The target was a bacterial class IV adenylate cyclase.

Target sequence: MSQNIEIKAYYPDLNAGQQKAKSLQSRLLGKDHQVDTYFNVPEGRLKLRESSLSGSMLIPYLRGDQTAAKDSNYILLPVSDVKTTKKLLEKMLGTRLVVEKERTIFLWQNVRIHLDRVKQLGNFLEFEAVVDEQHPAQVCREQVAFLLKHFEISETNLIAESYADLLEKQSGQTQ

Starting minibinder: QKFSKEEIIELLKMLIKALLKAYENSNSDKDGKYKGKYGKKVTKSDVILFKKFLIKIIKHALKK

Every structure and binding outcome here was computed, and nothing was measured.

## Candidate 1: Lys21Trp, Gly39Ile

Lys21Trp in the binder's first helix, with Gly39Ile in its connecting loop, was expected to reduce affinity sharply. Neither original residue had held a steady contact, yet the variant could not be docked reliably. Lost contacts did not explain this, though the loop may have needed glycine's flexibility. The starting design remained the incumbent.

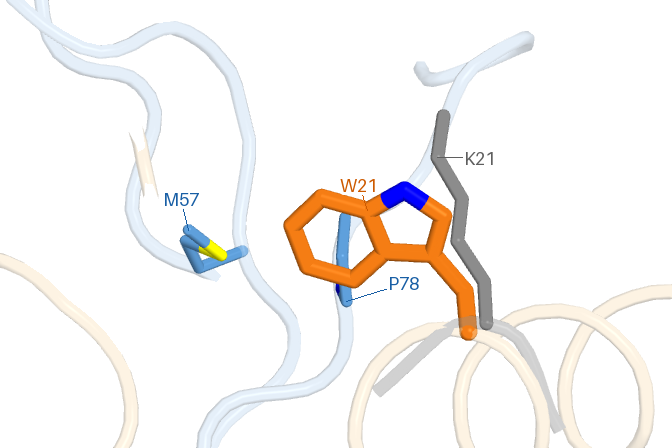
Lys21Trp overlaid on the earlier pose, with the old side chain gray, the new one orange, and target Met57 and Pro78 blue. Here and below, any dashes link polar atoms that lie close in one sampled model; the discussion ignores those that don't recur across predictions.

## Candidate 2: Lys40Ser, Ala61Phe

Pairing Lys40Ser in the loop with Ala61Phe in the second helix was computed to be strongly unfavorable. Lys40 had rested against target Ser2 and Tyr74, hydrogen-bonding to the latter's backbone, while Ala61 had met target Met92. No dependable pose emerged. Serine may have been too short, or phenylalanine too bulky.

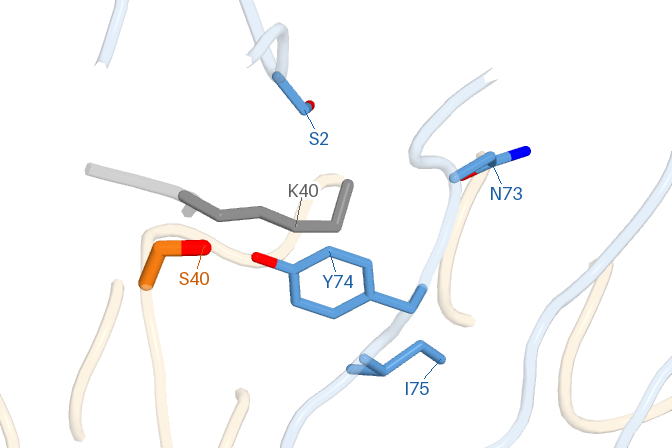
Lys40Ser overlaid on the earlier pose, beside target Ser2 and Tyr74.

## Candidate 3: Phe3Ile, Ile8Leu

Phe3Ile near the N-terminus and Ile8Leu in the first helix were expected to enhance affinity. Ile3 kept the contacts with target Lys91 and Met92, and Leu8 settled against Met92, which Ile8 had only grazed. A better fit around that methionine plausibly outweighed a lost backbone hydrogen bond between binder Lys2 and target Lys91. Both edits were carried forward.

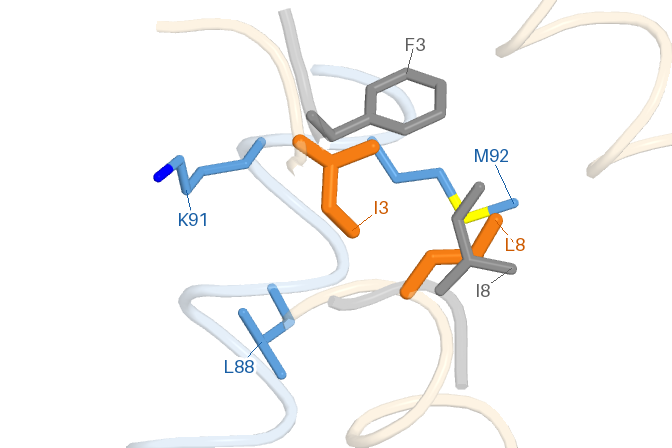
Phe3Ile and Ile8Leu with target Leu88, Lys91 and Met92.

## Candidate 4: Leu11Met, Leu49Ile

With Leu11Met in the first helix and Leu49Ile in the second, the candidate was expected to be a weaker binder than the incumbent. Met11 still met target Leu88, Leu89 and Met92, and Ile49 still met target Leu62. The cost may have arisen elsewhere: binder Ile3 left target Lys91, and binder Lys37 approached the like-charged target Arg49.

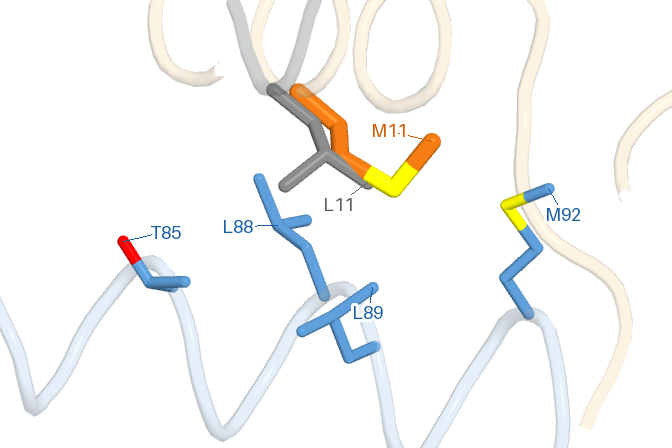
Leu11Met among target Thr85, Leu88, Leu89 and Met92.

## Candidate 5: Gln1Asn, Lys17Glu

Gln1Asn at the N-terminus and Lys17Glu in the first helix were computed to be roughly neutral and were not kept. Either amide only brushed target Lys91, and binder position 17 had no steady partner with either charge, so the interface probably had little to gain or lose.

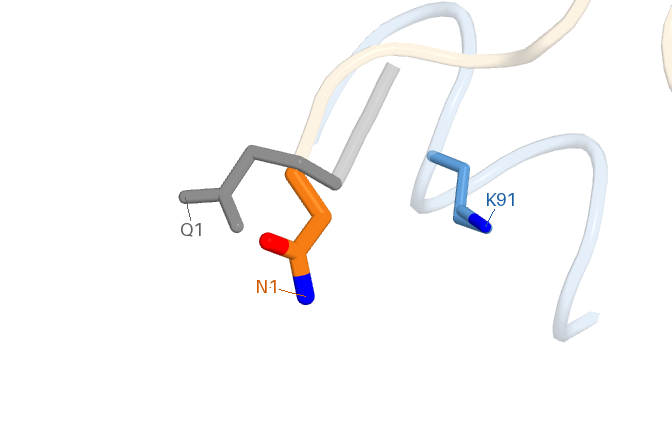
Gln1Asn beside target Lys91.

## Candidate 6: Gln1Ala, Leu49Trp

Expected affinity hardly moved with Gln1Ala and Leu49Trp, and the incumbent stood. Ala1 stayed marginal, while Trp49 spread from target Leu62 onto Pro60, Tyr61 and Ile75. Binder Lys40 gained target Ser2, but binder Phe53 lost Leu62, suggesting that the larger ring partly traded one contact for another.

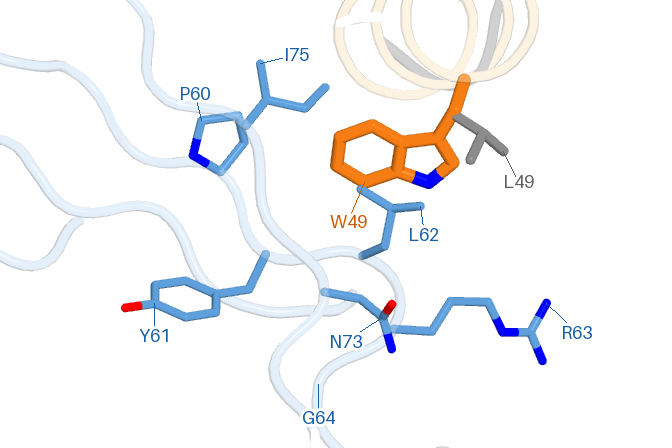
Leu49Trp with target Pro60, Tyr61, Leu62 and Ile75.

## Candidate 7: Leu49Phe, Phe50Asn

The second-helix edits Leu49Phe and Phe50Asn were computed to make little difference and were dropped. Asn50 kept target Pro60 and Ile75 but gave up Leu62 and Leu77, while Phe49 held Leu62 and added Asn73. The pose shifted, loosening contacts at binder Ile3, Leu8 and Lys40. New ones, including a salt bridge from binder Lys37 to target Glu6, may have compensated.

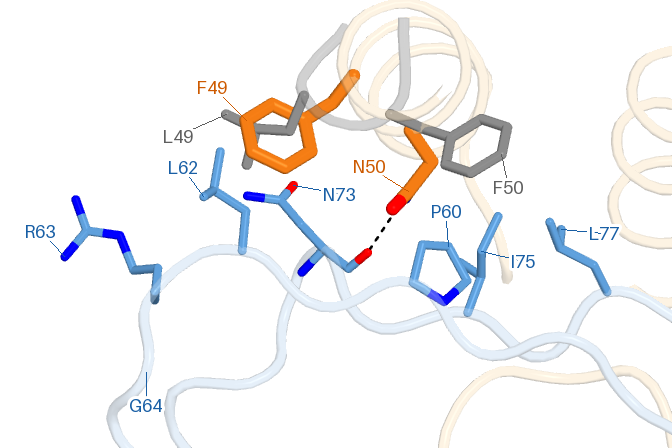
Leu49Phe and Phe50Asn with target Pro60, Leu62, Asn73, Ile75 and Leu77.

## Candidate 8: Leu11Phe, Leu19Gly

A far weaker binder was expected from Leu11Phe and Leu19Gly, both in the first helix. Leu11 had nestled among target Leu88, Leu89 and Met92, and Leu19 had covered target Leu77. The variant's placement was uncertain. The ring might have crowded its site, while glycine removed a hydrophobic side chain and could have destabilized the helix.

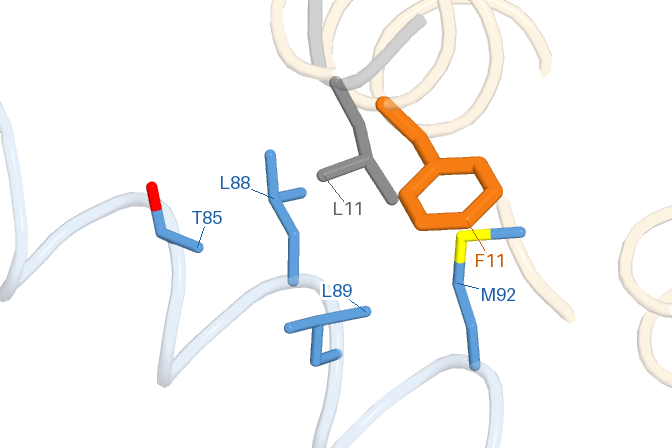
Leu11Phe with target Leu88, Leu89 and Met92.

## Candidate 9: Leu11Asp, Lys40Glu

Introducing two acids, Leu11Asp and Lys40Glu, was expected to reduce affinity greatly. Leu11 had occupied the target's hydrophobic patch around Leu89, and Lys40 had lain along target Tyr74. No trustworthy pose was found. Burying a carboxylate among leucines would be costly, although the loop's charge reversal could also have contributed.

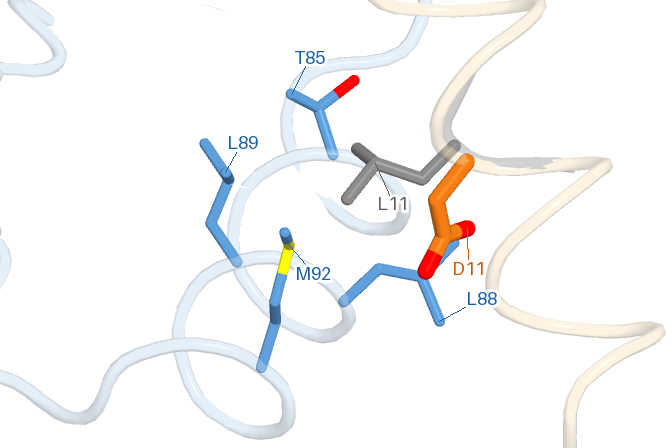
Leu11Asp overlaid on the earlier pose, with target Leu88, Leu89 and Met92.

## Candidate 10: Tyr34Gln, Lys35Trp

The loop edits Tyr34Gln and Lys35Trp left computed affinity about level and were not adopted. Gln34 lost the tyrosine's contact with target Leu29, and position 35 exchanged a backbone hydrogen bond to target Arg112 for packing against Pro78. The gain and losses apparently offset each other.

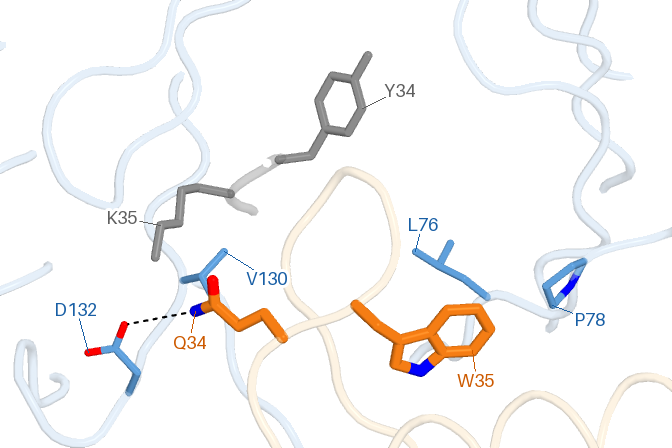
Tyr34Gln and Lys35Trp near target Leu76 and Pro78, with the old binder overlaid on the new pose.

## Candidate 11: Leu19Arg, Tyr38Leu

Leu19Arg in the first helix and Tyr38Leu in the loop were computed to be highly unfavorable. Arg19 scarcely reached target Leu77, which leucine had covered. Tyr38 had hydrogen-bonded to target Ser54 and leaned on Met57, whereas Leu38 merely skimmed target Arg112 and Val130. Both sites lost packing, so either could have been responsible.

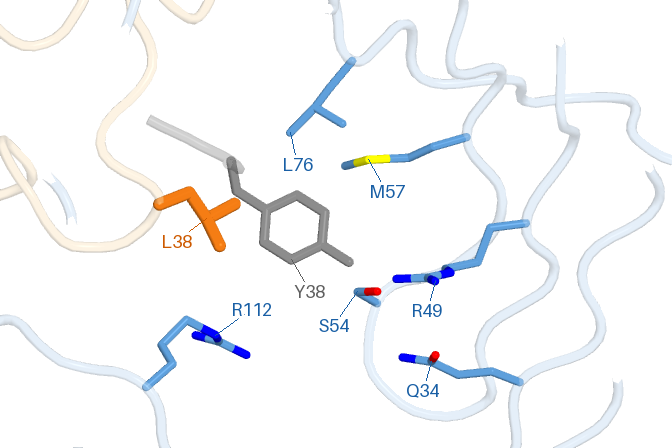
Tyr38Leu with target Ser54, Met57 and Arg112.

## Candidate 12: Leu11Tyr, Lys56Arg

Combining Leu11Tyr with the second-helix edit Lys56Arg was expected to give a much weaker binder. Leu11 had filled the target's Leu88, Leu89 and Met92 patch, and Lys56 had formed a salt bridge with target Glu43. The new contacts could not be established. Since arginine preserved the charge, the bulky, partly polar tyrosine seemed the likelier cause.

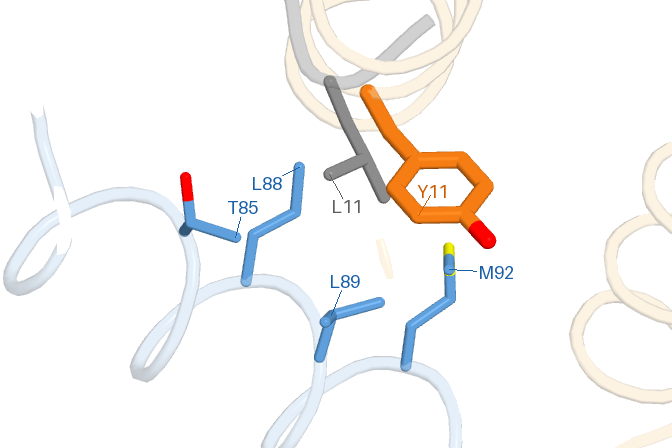
Leu11Tyr with target Leu88, Leu89 and Met92.

## Candidate 13: Lys40Val, Phe53Arg

Lys40Val in the loop and Phe53Arg in the second helix were expected to reduce affinity. Position 40 moved from target Tyr74 to Met1 and Ser2. Arg53 reached target Glu43 and hydrogen-bonded to the backbone of Tyr61 and Leu62, but abandoned Leu46 and Pro60. Binder Leu8, Ile57 and Ile58 also left target Met92. The polar gains apparently could not repay the hydrophobic losses.

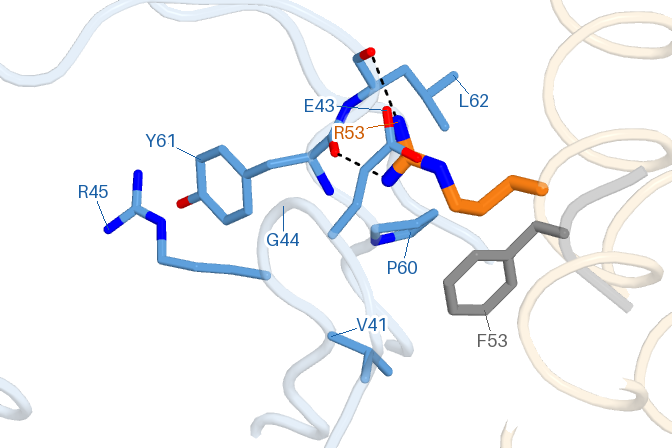
Phe53Arg with target Glu43, Pro60, Tyr61 and Leu62.

## Candidate 14: Glu10Leu, Gly36Glu

No appreciable change in affinity was computed for Glu10Leu in the first helix with Gly36Glu in the loop. Leucine lay against target Leu88 as glutamate had, and position 36 remained at the fringe of target Arg112. Binder Tyr38 and Phe53 picked up target Pro78 and Val41, respectively, without evident benefit. The incumbent stayed.

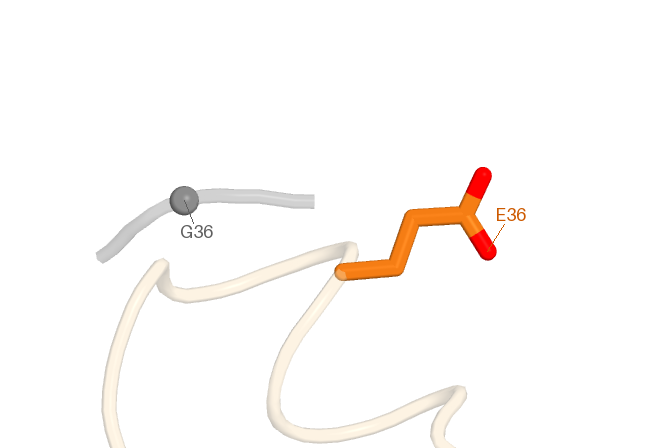
Gly36Glu, with the old binder overlaid on the new pose and no target residue near enough to draw.

## Candidate 15: Ile3Lys, Asn25Lys

Ile3Lys, together with Asn25Lys in the first helix, was computed to be unfavorable. Lys3 lost target Met92 and only grazed Lys91, while position 25 lost a faint contact with target Pro78. Other contacts rearranged, with binder Phe50 leaving target Leu77. A positive charge beside Lys91 was plausibly a poor substitute for hydrophobic packing.

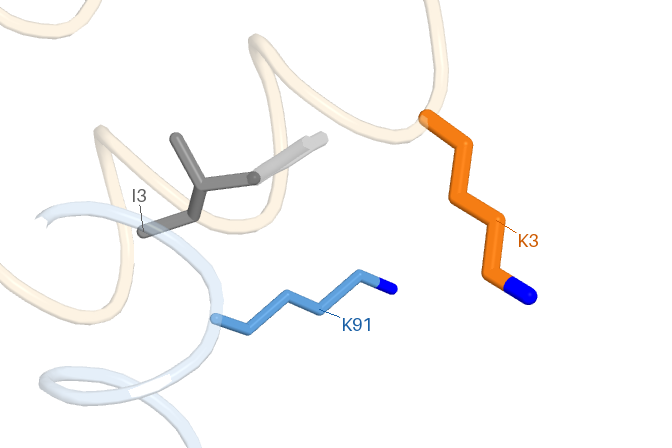
Ile3Lys beside target Lys91, with the old binder overlaid on the new pose.

## Candidate 16: Lys37Pro, Ala61Gly

Lys37Pro in the loop and Ala61Gly in the second helix were expected to make a stronger binder. Lys37 had skimmed several target residues, whereas Pro37 sat against target Met57 and Leu76. Binder Tyr38 gained a hydrogen bond to target Arg49, and binder Lys40 one to target Asn4. Gly61 barely reached target Met92, and binder Leu8 lost it. Proline may have organized the loop, though neither edit was tested alone. Both entered the incumbent.

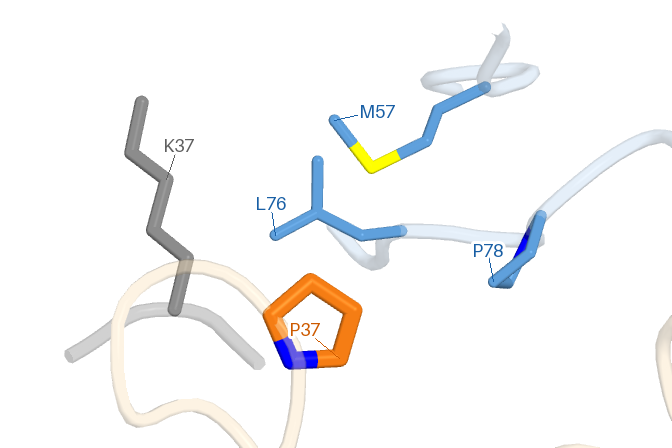
Lys37Pro with target Met57, Leu76 and Pro78, with the old binder overlaid on the new pose.

## Candidate 17: Tyr38Glu, Phe53Trp

Reduced affinity was expected from Tyr38Glu and Phe53Trp. Glu38 formed a salt bridge with target Arg49 but lost Met57 and approached the like-charged Glu128. Trp53 retained phenylalanine's partners and hydrogen-bonded to the backbone of target Glu43, yet binder Ile57 lost target Met92 and Leu93. Repulsion and lost packing probably outweighed the new bonds.

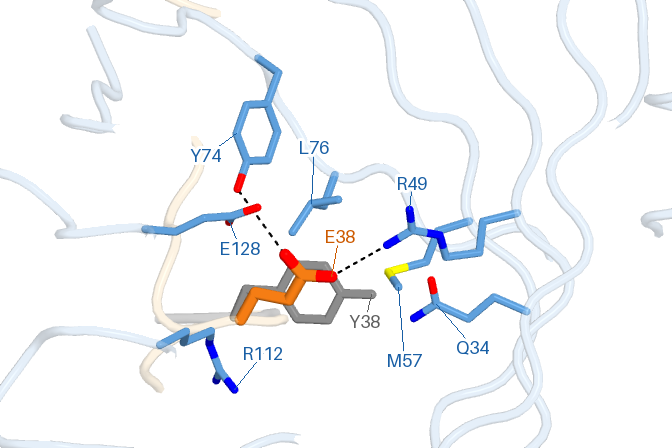
Tyr38Glu with target Arg49, Met57, Leu76, Arg112 and Glu128.

## The resulting design

Candidate 16 was the best overall, carrying Phe3Ile, Ile8Leu, Lys37Pro and Ala61Gly. Its interface was confidently modelled, and it was expected to be a much stronger binder than the starting design.

Final sequence: QKISKEELIELLKMLIKALLKAYENSNSDKDGKYKGPYGKKVTKSDVILFKKFLIKIIKHGLKK

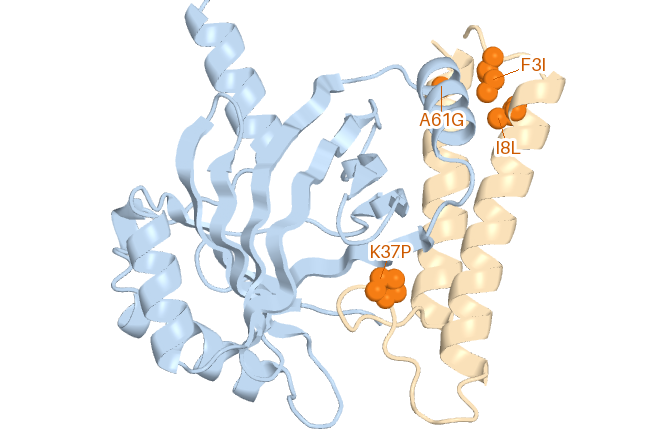
The final complex, with the target pale blue, the binder pale orange and the changed side chains as orange spheres.

The predictions favored aliphatic side chains on the target's Leu88, Leu89 and Met92 patch, notably binder Leu11 and Ile3. A second hydrophobic surface, including target Pro60, Leu62 and Ile75, took binder Leu49, Phe50 and Phe53, with Ile57 reaching across to target Met92. Position 49 tolerated aromatic rings, and Asn50 was tolerated alongside Phe49. In the binder's loop, the models preferred Pro37 and Tyr38 against target Met57 and Leu76, plus a long hydrogen-bond donor in Lys40. Salt bridges joined binder Glu7 and Lys56 to target Lys91 and Glu43, respectively.

Because edits came in pairs, individual effects remained inferences. Still, the predictions argued against aromatic or charged residues at binder position 11, charge at 3, 19, 38 or 53, and giving up Leu19 or Lys40. They generally favored preserving hydrophobic packing over exchanging it for new polar bonds.